# Fitting a nanobody to a charge-rimmed helix

A small greasy patch surrounded by charges poses a double problem: a binder must cover the hydrocarbon closely while accommodating acids and bases only a helical turn away. The target here was a HicB-like antitoxin domain-containing protein from Moorena, and the binder was a nanobody. All structures and outcomes below are computed predictions, untested by experiment.

Target sequence: MKVNPQHYTYSIKWSKEDGDFVGLCAEFPSLSHLDTSGFAALQGITNLVAEVLEDMEASGEPIPQPLAEKKYTGQSYEDERMIQAILQEREGGEREVESPVGYVDLLTDDYVIEVKHVKVWKDGTKVLLYAPYFPGRKPRVHLFGGYSKDFRTLVENSFETLGITTTWEREPF

Starting nanobody: QVQLQESGGGLVQPGGSLRLSCAASGTLSDIIAIGWYRQAPGKERELVASILRSGETFYAESVEGRFTISRDNVKNTLYLQMNSLKPEDTAMYYCRDILEDSWGQGTQVTVSS

Predicted starting complex, target first:
Amino acid sequence: MKVNPQHYTYSIKWSKEDGDFVGLCAEFPSLSHLDTSGFAALQGITNLVAEVLEDMEASGEPIPQPLAEKKYTGQSYEDERMIQAILQEREGGEREVESPVGYVDLLTDDYVIEVKHVKVWKDGTKVLLYAPYFPGRKPRVHLFGGYSKDFRTLVENSFETLGITTTWEREPF
Amino acid sequence: QVQLQESGGGLVQPGGSLRLSCAASGTLSDIIAIGWYRQAPGKERELVASILRSGETFYAESVEGRFTISRDNVKNTLYLQMNSLKPEDTAMYYCRDILEDSWGQGTQVTVSS
Repeated sequence: MKVNPQHYTYSIKWSKEDGDFVGLCAEFPSLSHLDTSGFAALQGITNLVAEVLEDMEASGEPIPQPLAEKKYTGQSYEDERMIQAILQEREGGEREVESPVGYVDLLTDDYVIEVKHVKVWKDGTKVLLYAPYFPGRKPRVHLFGGYSKDFRTLVENSFETLGITTTWEREPF
Repeated sequence: QVQLQESGGGLVQPGGSLRLSCAASGTLSDIIAIGWYRQAPGKERELVASILRSGETFYAESVEGRFTISRDNVKNTLYLQMNSLKPEDTAMYYCRDILEDSWGQGTQVTVSS
């Protein structure tokens, strides 16, 4: 079945460096469209994603599933909601806090937190989209699942360069 | 550390019901997160259902609507009521104190026609 590009998650931000608005799509993190107005940036990124989808379908490339349509398998997503609840019980805060660009998994006094399974750790970078809407809080990704010490080092180094605090539900293998 | 002992497994026909029990040696109400996991032959252990100290419950999609987790803090016992059992529910079922990573020995559930 053909994926509808309007089901993807779009955002607009002002880029001080570029002097323009930037249209972004969460499911296509490498794509952006700059324009002089927020509306034009949204139209541009939406059109670009539609073109890329057509090209990917023609070439047989795997198409990202829209986040709004993503269905957890019993292990990944049910575990994610449970880990969010456990973390809230330990650290306080509010779960599933609405923002203009989606729902924050856990909002504490100090952090905007995204909870992710280690298999999809890169998706945790979407916490950077939420953080501007909660000034005074630092972006954090909390990871669960099994992992090696080498994997921990890789992830922590990667997130450190992005200004993301990494925390872990369990010790490494 | 809380010691955990499962019971209530057995052989049952498809469509049947079983209730699993997990007796805790310590105070169950002090456990922040406790749940049931299962492991079928050749597969990894997977979460079936869990319950938090707050009372909030979580279920695997494959068992939602058929299984019910509950606990009795007076008896220090965690329960899993399993209804409408299917052959794919066949597995060794384990009780786990999730944060302390403490496991029971397991109880076998076999659903066979």

Numbering runs sequentially along each chain, with no antibody scheme. The target's helix presented M82, A85 and I86, bordered by E78, R81, E89 and R90, with R95, E169 and R170 nearby. Each variant was compared with the reference, meaning the best design up to that point.

## 1. A33L

There was reason to expect that A33L would make binding much weaker. The nanobody's A33, in CDR1, had rested against the target's I86, and with leucine no reliable complex emerged. The larger side chain probably had too little room.

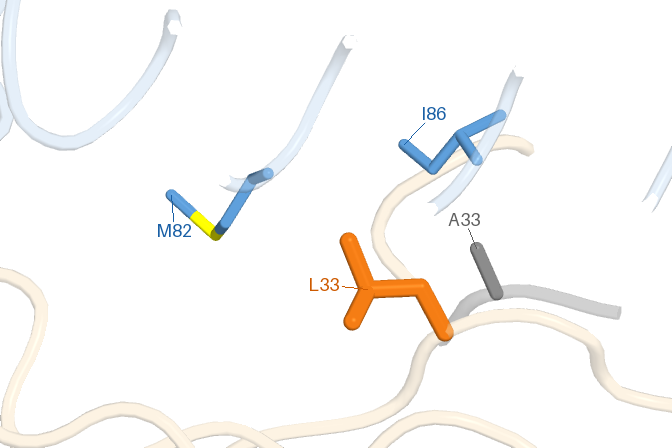
A33L beside M82 and I86, with the old side chain in gray, the new one in orange and target residues in blue. Here and below, any dashes link polar atoms that lie close in one sampled model; the text follows the consensus of the predictions, so the two can differ.

## 2. S50V and L99Y

The predicted effect of S50V and L99Y was favorable. In CDR2, serine had only grazed the target's M82, whereas valine packed against it. In CDR3, tyrosine kept leucine's contact with the target's I86, reached R170 and hydrogen-bonded to E169. The nanobody shifted, gaining hydrogen bonds from its S54 to E89 and from its I98 backbone to R170, while its R96 no longer sat near the like-charged R170. Either change could have been responsible, and both entered the reference.

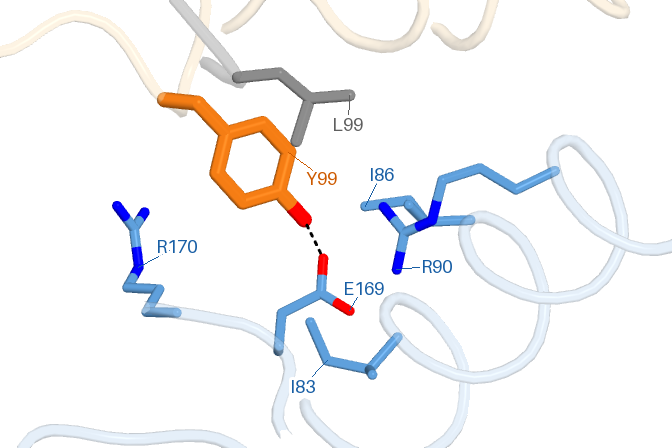
L99Y near the target's I86, R90, E169 and R170, with the old binder laid onto the new pose.

## 3. F58W and Y99R

With F58W and Y99R, modelled binding was greatly diminished, and no dependable pose remained. F58 in CDR2 had lain across the target's R81, M82 and A85, where tryptophan may have been too bulky. Arginine at 99 would also have brought positive charge toward the target's R90 and R170.

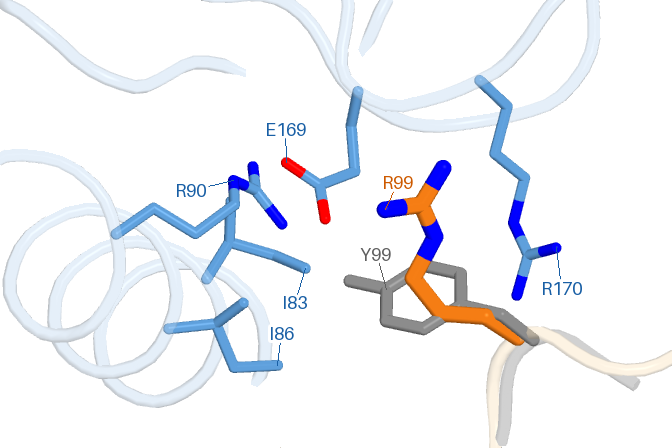
Y99R near the target's I86, R90, E169 and R170, laid onto the earlier pose.

## 4. F58I

F58I was expected to weaken binding sharply. The ring's packing on the target's R81, M82 and A85 gave way to no convincing arrangement. Isoleucine is also hydrophobic, so shape, perhaps its branching next to the backbone, was the likelier difficulty.

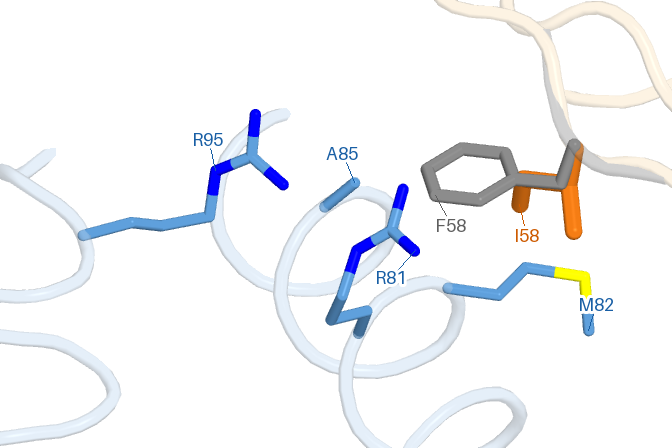
F58I near the target's R81, M82 and A85, laid onto the earlier pose.

## 5. L52K and S54D

The computed effect of L52K and S54D, both in CDR2, was severely detrimental, leaving the placement uncertain. L52 had covered the target's A85 and I86, and S54 had hydrogen-bonded to E89. Burying a lysine and setting an aspartate beside a glutamate could each have been costly.

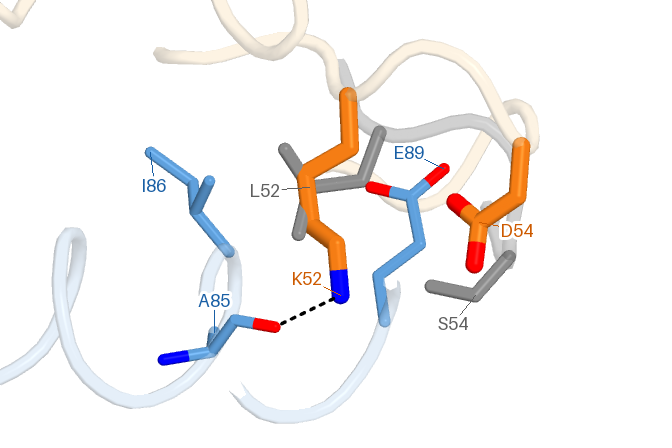
L52K and S54D beside the target's A85, I86 and E89.

## 6. I32D and R53Q

With I32D and R53Q, predicted binding was diminished. I32 in CDR1 had packed against the target's E89 and R90, but aspartate merely brushed E89. Position 53 made little contact before or after. The nanobody moved, bringing its L52 onto E89 and drawing its Y99 off R170. I would suspect the acid placed near E89, although the changes were not separated.

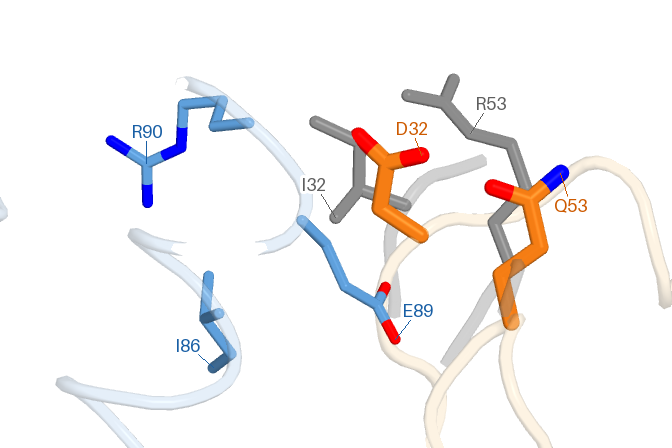
I32D and R53Q beside the target's I86, E89 and R90.

## 7. F58Y

There was reason to expect that F58Y would make binding weaker. Tyrosine kept the packing on the target's R81, M82 and A85 and added a hydrogen bond to the R81 backbone, in a shifted pose. The contacts did not explain the loss.

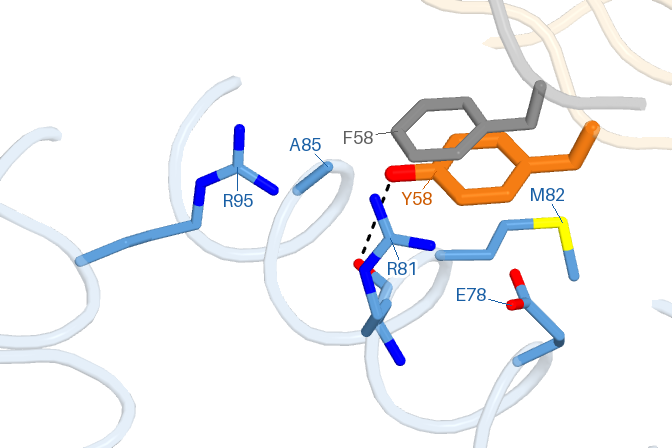
F58Y beside the target's R81, M82 and A85.

## 8. Y99D

The predicted effect of Y99D was favorable, and it was carried forward. Tyrosine's packing and its hydrogen bond to the target's E169 disappeared. In the adjusted pose, aspartate formed a salt bridge with the target's R90 and used its backbone to hydrogen-bond to R170. Pairing with this basic edge apparently outweighed the nearness of the acidic E169.

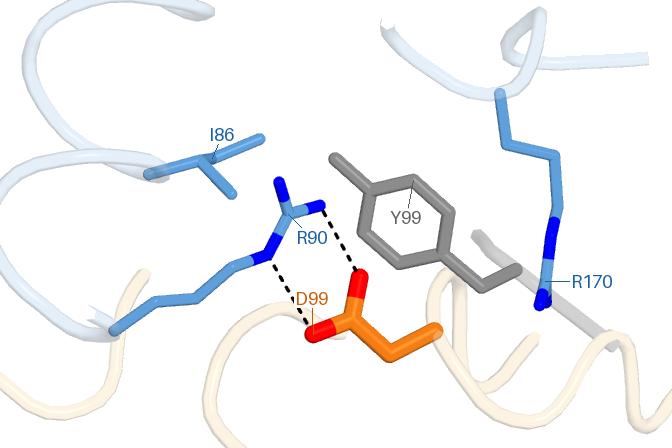
Y99D near the target's I86, R90 and R170, with the old binder laid onto the new pose.

## 9. L52F and E56G

With L52F and E56G, modelled binding was diminished. Phenylalanine retained the target's A85 and I86 and added Y72 and E89, but glycine gave up the salt bridge to R95. The nanobody shifted, and its T57 formed backbone hydrogen bonds with the target's K70 and Y72. Meanwhile, it lost V50's packing on M82, F58's on R81 and R53's salt bridge to E89. The new contacts seemed a poor trade for those on the helix.

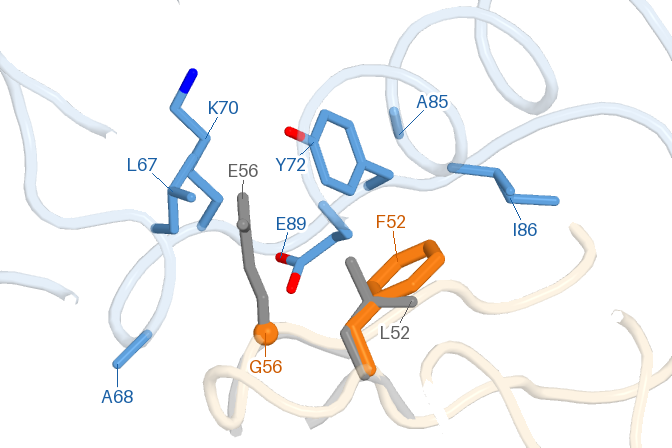
L52F and E56G near the target's K70, Y72, A85, I86 and E89, with the old binder laid onto the new pose.

## 10. S54K

S54K was expected to make binding neither stronger nor weaker, and the reference kept serine. The backbone hydrogen bond to the target's E89 survived, while packing replaced the side-chain hydrogen bond. Lysine formed no salt bridge despite its charge.

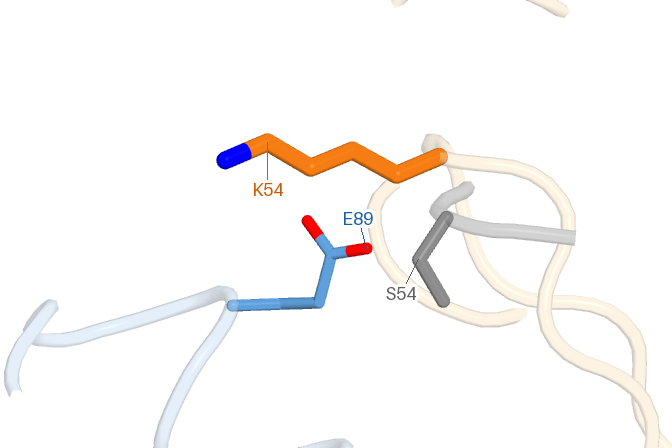
S54K beside the target's E89.

## 11. R53Y

The computed effect of R53Y was detrimental. In the current reference, R53 in CDR2 held the target's E89 by a salt bridge and a hydrogen bond to its backbone. Tyrosine scarcely reached E89 and the pose moved, suggesting that those polar links mattered.

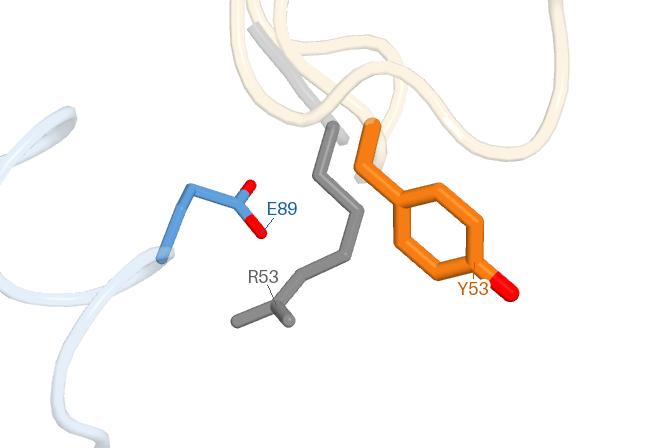
R53Y beside the target's E89.

## 12. I32G and R53P

With I32G and R53P, predicted binding was greatly diminished, and the complex became ill-defined. Both original side chains had engaged the target's E89, one by packing and one by charge. Glycine and proline could replace neither interaction and may also have distorted their loops.

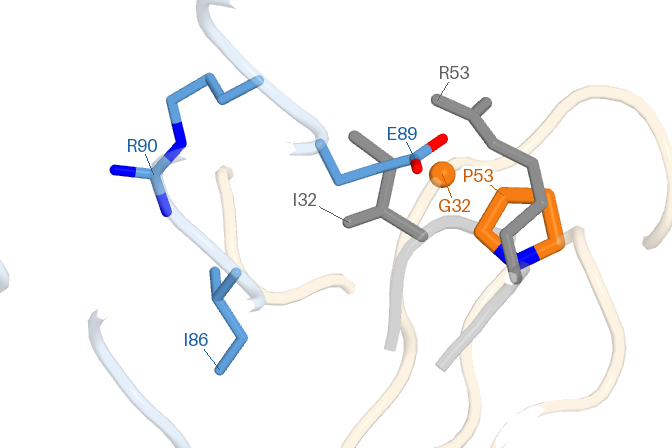
I32G and R53P beside the target's I86, E89 and R90.

## 13. L52F and F58D

There was reason to expect that L52F with F58D would make binding much weaker. No credible pose replaced the packing on the target's R81, M82, A85 and I86. Since the earlier variant containing F52 had still docked, I would suspect the charge introduced beside M82.

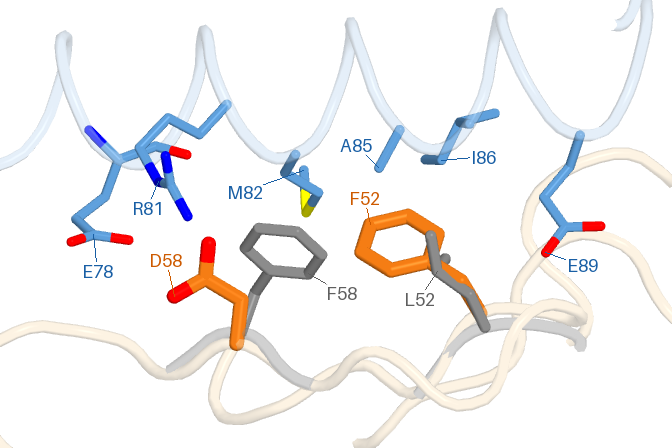
L52F and F58D near the target's R81, M82, A85 and I86, laid onto the earlier pose.

## 14. V50I and F58L

The predicted effect of V50I and F58L was favorable, and both joined the reference. Isoleucine reached the target's I86 as well as M82, while leucine kept only M82 of the ring's former partners. As the nanobody resettled, its Y59 backbone hydrogen-bonded to R81, its R53 packed against E89 and its framework R45 met the target's Y77. Growing one side chain while shrinking the other may have improved the fit, but neither was tested alone.

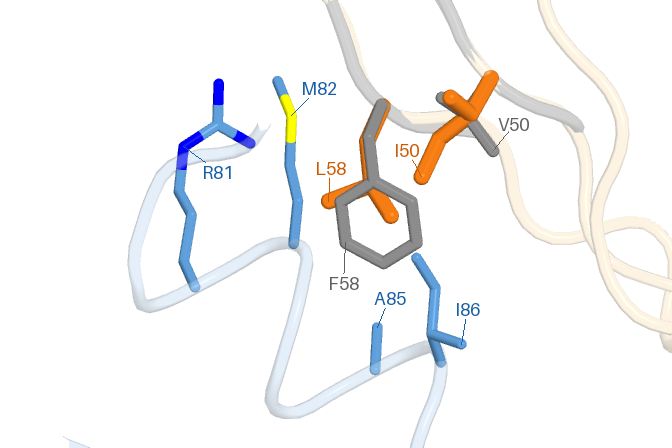
V50I and F58L near the target's R81, M82, A85 and I86, with the old binder laid onto the new pose.

## 15. L52I and I98L

With L52I and I98L, modelled binding was greatly diminished, and no trustworthy pose was found. L52 had packed on the target's A85, I86 and E89, and I98 in CDR3 on I86. Both changes only moved a branch point, which suggested a shape-sensitive fit around I86.

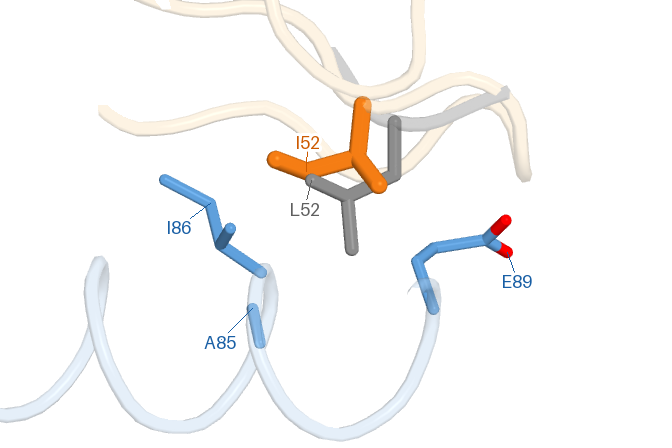
L52I beside the target's A85, I86 and E89.

## 16. E56D and D99E

E56D and D99E together were expected to make binding far weaker. The original acids had formed salt bridges with the target's R95 and R90, respectively, and the variant could not be placed with confidence. Charge was conserved, so altered reach at one or both positions was a plausible cause.

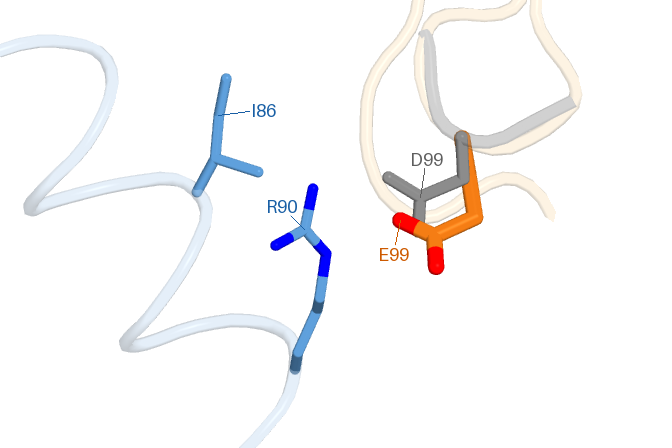
D99E near the target's I86 and R90, laid onto the earlier pose.

## What this target wants from a binder

The best design was variant 14, which differed from the start by S50I, F58L and L99D. Its predicted binding was far better than the start's, though the interface was modelled with only moderate confidence.

Final nanobody: QVQLQESGGGLVQPGGSLRLSCAASGTLSDIIAIGWYRQAPGKERELVAIILRSGETLYAESVEGRFTISRDNVKNTLYLQMNSLKPEDTAMYYCRDIDEDSWGQGTQVTVSS

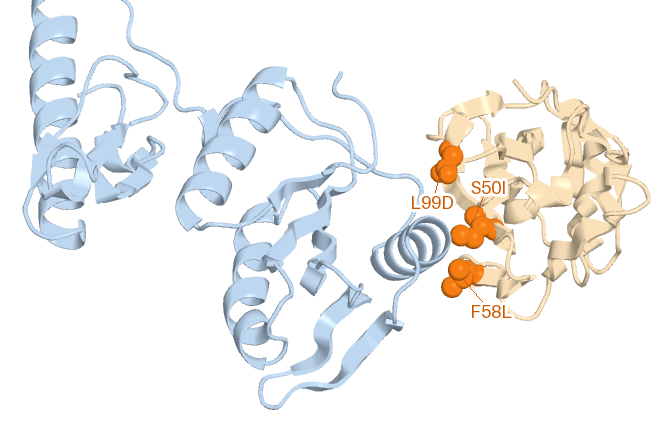
The final complex, with the target in pale blue, the nanobody in pale orange and side chains that differ from the start as orange spheres.

The predictions favored a closely fitted aliphatic cover for the target's M82, A85 and I86: a small alanine at nanobody position 33, isoleucines at 50 and 98, and leucines at 52 and 58. At the rim, they favored I32, R53 and S54 around the target's E89, with lysine tolerated at 54, and acids facing the arginines, E56 for R95 and D99 for R90. The nanobody's Y37, R45, L47, R96 and W103 also gathered around the target's Y77 and E78 in the final model, but were never varied.

The predictions argued against extra bulk at 33, isoleucine or tyrosine at 58, and loss of the arginine at 53. Less directly, because these changes came in pairs, they disfavored charges on the hydrophobic patch, acids beside E89, and altered branching or length in side chains that already fitted.